# Designing a minibinder for an ATP synthase H subunit

The starting design was a helical minibinder of 71 residues, directed at the ATP synthase H subunit of Oceanithermus, or possibly one domain of it.

Target sequence: MPRPDDASTSMLERFSETECERETLGAFLEWLRERGIQLAVWRNDEHLHPAHRPHSELVAEFLGIDLDQLEQERRALLERLVSGGADSRG

Starting design: SRLRFIRRLIDKFIAAGFGEEDFQELLTRAFDAVAARRSEEDIRQLELVLITSIDLDLMEKGNFNIEEFLQ

The binder lay mainly along its third helix, where Leu48, Val49, Thr52, Leu56 and Met59 covered a largely hydrophobic target surface including Leu12, Phe15, Leu70 and Leu78. Binder Leu46 met target Leu81, while Arg8 and Lys12 of the first helix formed salt bridges with target Glu19.

Every structure and effect reported here came from computational prediction, not measurement. Mutations always refer to the binder, and each design was built on the best one so far, called the working design.

## 1. p.Val49Ile/p.Leu56Phe

In the third helix, Val49 had rested against target Arg74 and Leu78, and Leu56 against target Phe15 and Leu70. Judged against the starting design, the pair diminished predicted binding. The binder could not be placed reliably; perhaps one or both larger side chains crowded the interface.

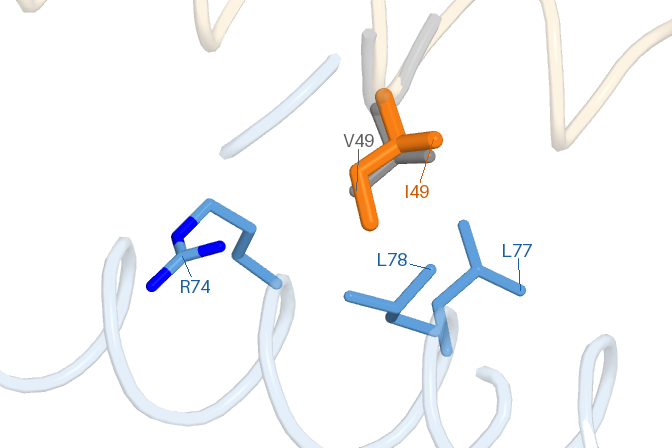
p.Val49Ile near target Arg74, Leu77 and Leu78, with the old side chain gray, the new one orange and target residues blue. Dashes in these pictures mark polar contacts in a single prediction; the text counts only contacts that most of the models share.

## 2. p.Arg37Gln/p.Leu48Tyr

Arg37, in the second helix, had only grazed target Ser88, while Leu48, in the third, lay against target Leu12 and Glu13. The prediction was a setback. No dependable pose emerged, possibly because tyrosine fitted the leucine's site poorly, although losing the arginine may also have mattered.

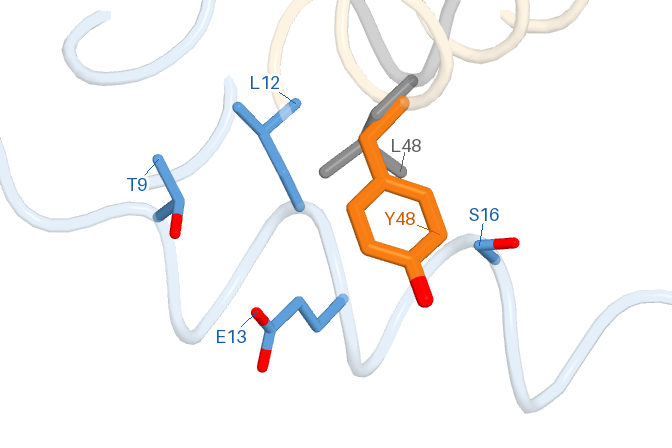
p.Leu48Tyr near target Leu12, Glu13 and Ser16.

## 3. p.Gln45Arg/p.Leu46Lys/p.Val49Ile

Along the third helix, Gln45 had touched target Leu77 and hydrogen-bonded to Arg80, Leu46 had met target Leu81, and Val49 target Arg74 and Leu78. With these mutations, predicted binding appeared diminished. The pose was uncertain, but added positive charge plausibly suited neither the target's leucines nor its arginines.

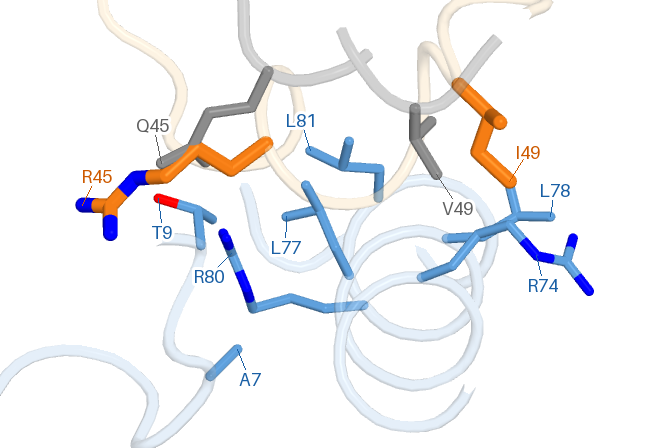
p.Val49Ile and p.Gln45Arg, laid onto the earlier pose, near target Arg74, Leu77, Leu78 and Arg80.

## 4. p.Arg8Trp/p.Arg38Lys/p.Leu46Met

Arg8 had paired with target Glu19. Loop residue Arg38 had hydrogen-bonded to the backbone of target Leu81, a residue that binder Leu46 also touched. Together, the mutations weakened predicted binding. Tryptophan could not have kept the salt bridge, but without a trustworthy pose the cause stayed unclear.

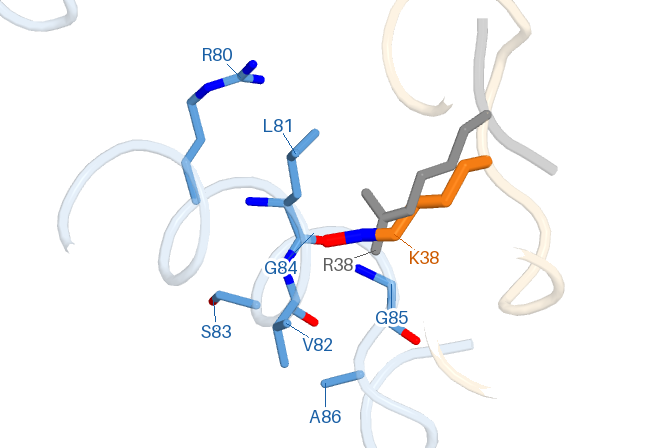
p.Arg38Lys near target Arg80, Leu81 and Val82.

## 5. p.Leu46Phe/p.Thr52Lys

Leu46 had contacted target Leu81, and Thr52, midway along the third helix, had sat among target Leu12, Phe15 and Leu70. This design was a computed setback. It had no well-defined pose; burying lysine among hydrophobic residues was probably costly, and the phenylalanine may have contributed.

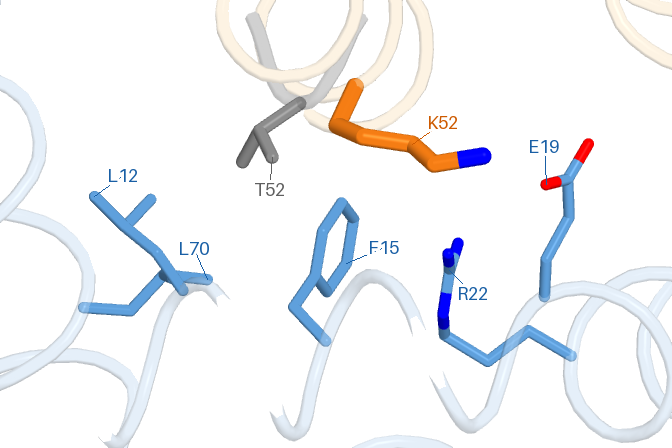
p.Thr52Lys near target Leu12, Phe15 and Leu70.

## 6. p.Arg38Gly/p.Phe64Met

Both positions lay in loops: Arg38 had held target Leu81, whereas Phe64 had no consistent partner. In their presence, predicted binding appeared greatly enhanced, and this became the working design.

The binder shifted, and its first helix lost the salt bridges to target Glu19 and Glu23. Gly38 made no lasting contact, but Met64 reached target Arg22 and Glu23. In the second helix, Asp22 paired with target Arg75, and Phe23 met target Arg74 and Arg75. Glycine's flexibility may have allowed this reseating, though neither mutation was tested alone.

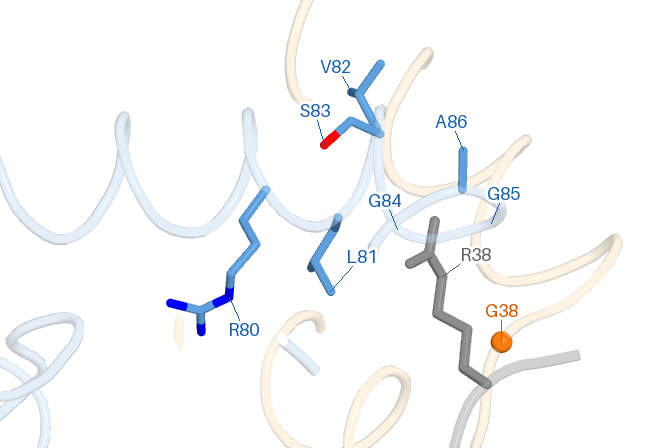
p.Arg38Gly near target Arg80, Leu81 and Val82.

## 7. p.Leu26Met/p.Met59Ile

Leu26, in the second helix, had touched target Arg75, Leu78 and Glu79; Met59, in the third, target Phe15, Ser56 and Val59. Against the working design, the pair reduced predicted binding. Met26 kept the same partners, but Ile59 traded target Phe15 and Val59 for His55, and binder Ala30 left target Leu78. Isoleucine's branching near the backbone may have fitted poorly.

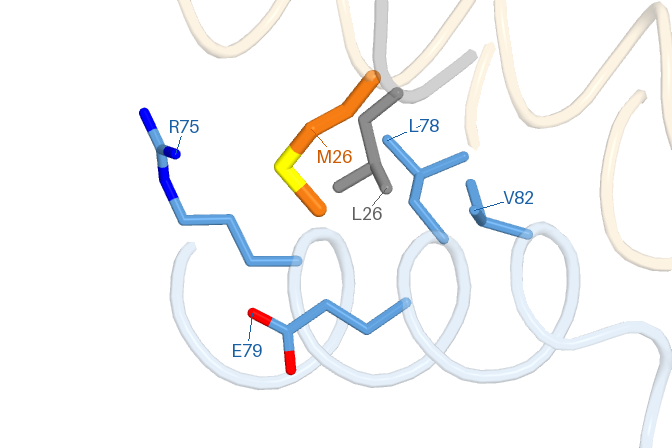
p.Leu26Met near target Arg75, Leu78 and Glu79.

## 8. p.Leu46Glu/p.Leu48Ala/p.Ile66Lys

Leu46 and Leu48 had met target Leu81 and Leu12, respectively, while Ile66, in the fourth helix, brushed target Glu19. The prediction was a large setback. No reliable pose remained, probably because charging one leucine position and truncating the other removed hydrophobic support.

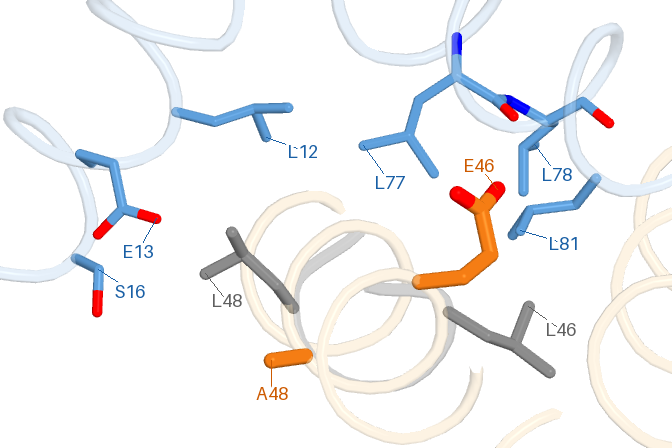
p.Leu46Glu and p.Leu48Ala, laid onto the earlier pose, near target Leu12 and Leu81.

## 9. p.Glu20Asp/p.Gln45His/p.Thr52Ala

Loop residue Glu20 had skimmed target Arg75. Gln45 had contacted target Leu77 and Arg80, and Thr52 target Leu12, Phe15 and Leu70. Predicted binding appeared essentially unaffected, so the working design stood.

Asp20 took over the salt bridge to target Arg75 from binder Asp22. His45 retained only target Leu77, and Ala52 only target Phe15, suggesting that the lost contacts were dispensable or compensated.

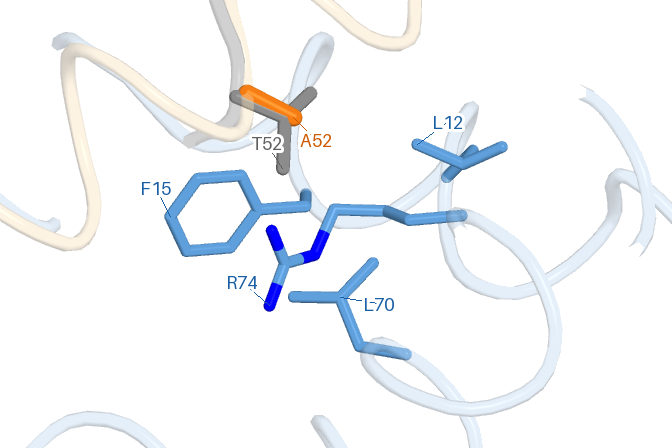
p.Thr52Ala near target Leu12, Phe15 and Leu70.

## 10. p.Arg37Ala/p.Leu48Ile

Arg37 had lightly touched target Gly85, and Leu48 had lain on target Leu12. The pair sharply diminished predicted binding. The pose became uncertain. Leucine's exact shape may have mattered at 48, but as in design 2, Arg37 was lost too, so the effects could not be separated.

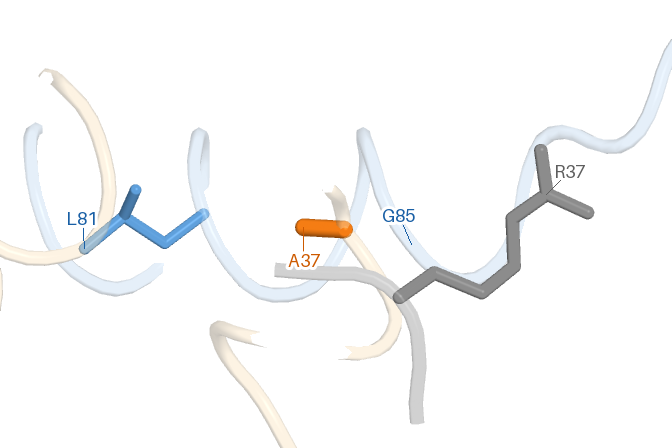
p.Arg37Ala near target Leu81 and Gly85.

## 11. p.Leu26Trp/p.Met59Leu

Leu26 had lain against target Arg75, Leu78 and Glu79, and Met59 against target Phe15, Ser56 and Val59. The computed change was neutral, and it was not adopted. Trp26 exchanged target Arg75 for Val82, Leu59 lost target Phe15, and binder Ala30 lost target Leu78. The broad indole ring may have offset those losses.

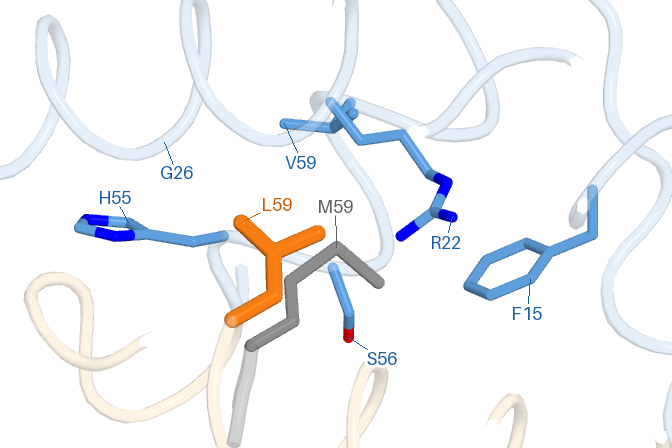
p.Met59Leu near target Phe15, Ser56 and Val59.

## 12. p.Asp22Gln/p.Val49Trp

Asp22 had formed a salt bridge with target Arg75, while Val49 nestled among target Leu12, Arg74, Leu77 and Leu78. With both replaced, modelled binding appeared diminished.

Gln22 found no stable partner. Trp49 hydrogen-bonded to the backbone of target Arg74 but lost Leu12, while binder Phe23 left target Arg74 and Thr52 left target Leu70. The lost charge, the added bulk or both were likely responsible.

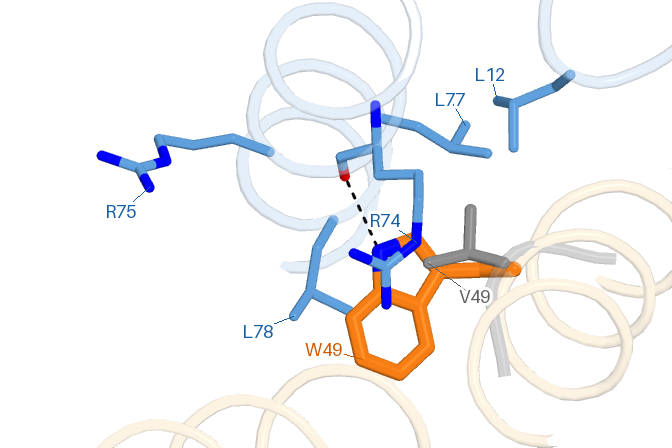
p.Val49Trp near target Leu12, Arg74, Leu77 and Leu78.

## 13. p.Leu26Phe/p.Ser53Ala/p.Glu67Asp

Leu26 had touched target Arg75, Leu78 and Glu79. Ser53, in the third helix, had hydrogen-bonded to target Arg74, and Glu67, in the fourth, sat near the like-charged target Glu19 and Glu23. Together, the mutations greatly reduced predicted binding. No convincing pose remained. Since position 26 had accommodated tryptophan, the missing serine hydroxyl seemed a likelier cause than bulk.

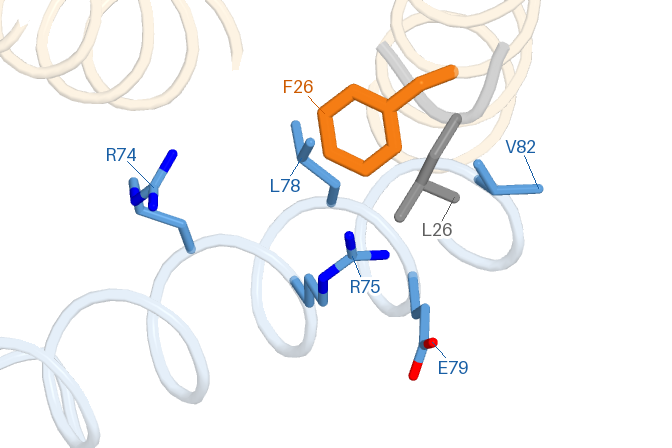
p.Leu26Phe, laid onto the earlier pose, near target Arg75, Leu78 and Glu79.

## 14. p.Glu20Trp/p.Leu46Val

Glu20 had made only glancing contact with target Arg75, and Leu46 had rested on target Leu81. This was a large predicted setback. The binder's placement was unresolved; valine may have been too short to reach its partner, and tryptophan removed an acid near a target arginine.

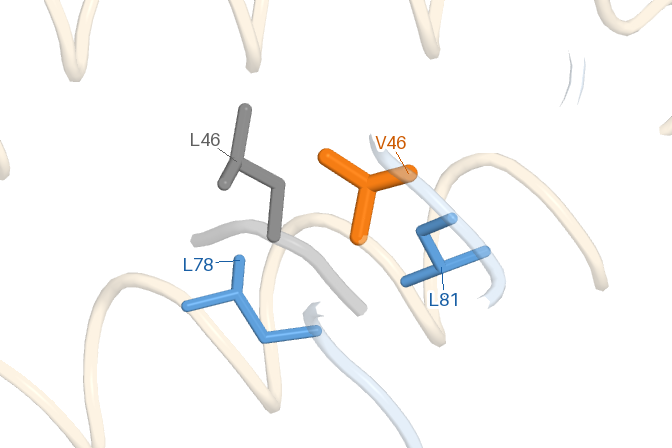
p.Leu46Val near target Leu78 and Leu81.

## 15. p.Arg29Lys/p.Val49Thr/p.Leu56Ala

Arg29, in the second helix, had touched target Val82. Val49 had met target Leu12, Arg74, Leu77 and Leu78, and Leu56 target Phe15, Leu70 and Arg74. In this design, computed binding appeared diminished.

Lys29 and Ala56 scarcely reached the target, and Thr49 kept only target Arg74 and Leu78. The smaller or more polar side chains probably left the hydrophobic surface poorly covered.

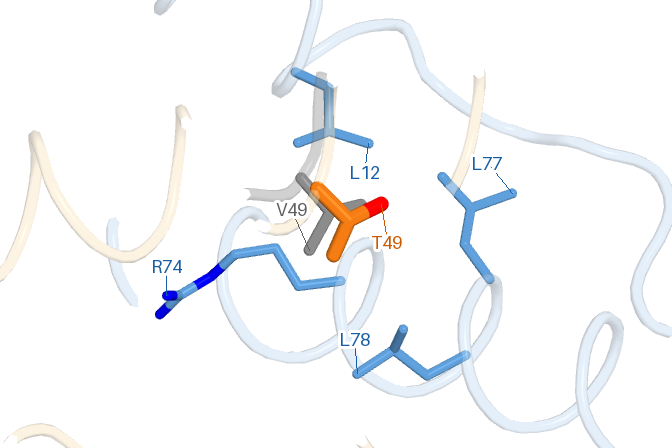
p.Val49Thr near target Leu12, Arg74, Leu77 and Leu78.

## 16. p.Leu26Arg/p.Asp55Gln/p.Met64Phe

Leu26 had contacted target Arg75, Leu78 and Glu79. Asp55, in the third helix, had touched target Phe15 and paired with Arg22, but lay near the like-charged Glu19. Met64 had met target Arg22 and Glu23. Against the working design, these mutations improved predicted binding and were kept.

Arg26 still touched target Leu78 and formed a salt bridge with Glu79. Gln55 kept target Phe15 and hydrogen-bonded to both Glu19 and Arg22, presumably relieving repulsion. The restored Phe64 settled against target Arg22, Gly26, His55 and Val59. These gains apparently outweighed lost packing at binder Phe23, Val49 and Met59, though no mutation could be credited individually.

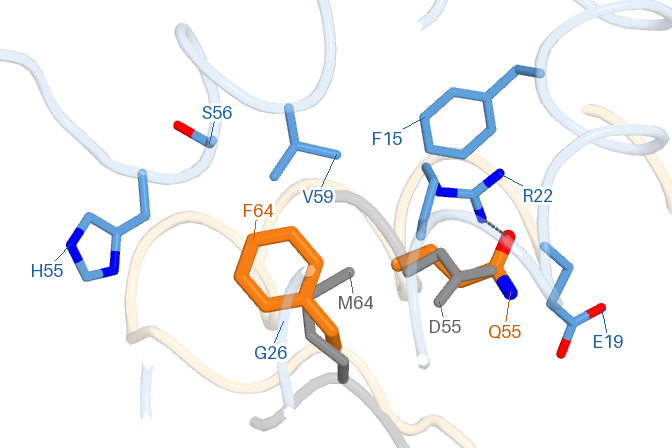
p.Met64Phe and p.Asp55Gln near target Phe15, Glu19, Arg22, His55 and Val59.

## The final design

Design 16 was the best overall, with a confidently modelled interface and far better predicted binding than the start. It carried p.Leu26Arg/p.Arg38Gly/p.Asp55Gln. Because position 64 had reverted, Gly38 was the lasting mutation from design 6.

Final design: SRLRFIRRLIDKFIAAGFGEEDFQERLTRAFDAVAARGSEEDIRQLELVLITSIQLDLMEKGNFNIEEFLQ

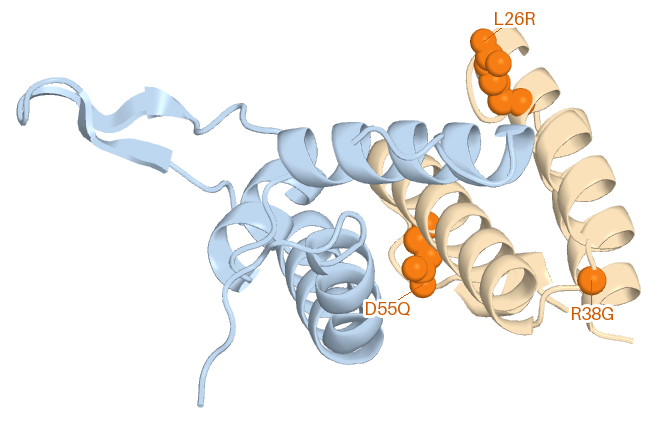
The final complex, with the target pale blue, the binder pale orange and side chains differing from the start as orange spheres.

## What this target wants from a binder

The predictions favored hydrophobic coverage by the binder's third helix: Leu46 on target Leu81, Leu48 on target Leu12, and Leu56 and Met59 on target Phe15, with a small residue at 52. The second helix covered target Leu78 and Val82, and Phe64 extended the interface toward target His55 and Val59.

They also favored matched polar groups: Arg26 for target Glu79, Ser53 for target Arg74, and neutral Gln55 between the target's oppositely charged Glu19 and Arg22. Glycine was preferred at 38, with Arg37 bonding to the backbone of target Leu81.

They disfavored charge at binder positions 46 and 52. Every design replacing Arg37, Leu46, Leu48, Val49, Ser53 or Leu56 was predicted to bind less well, even when the swap was conservative. Since mutations always came in groups, these were cautions about positions rather than proof against any single substitution.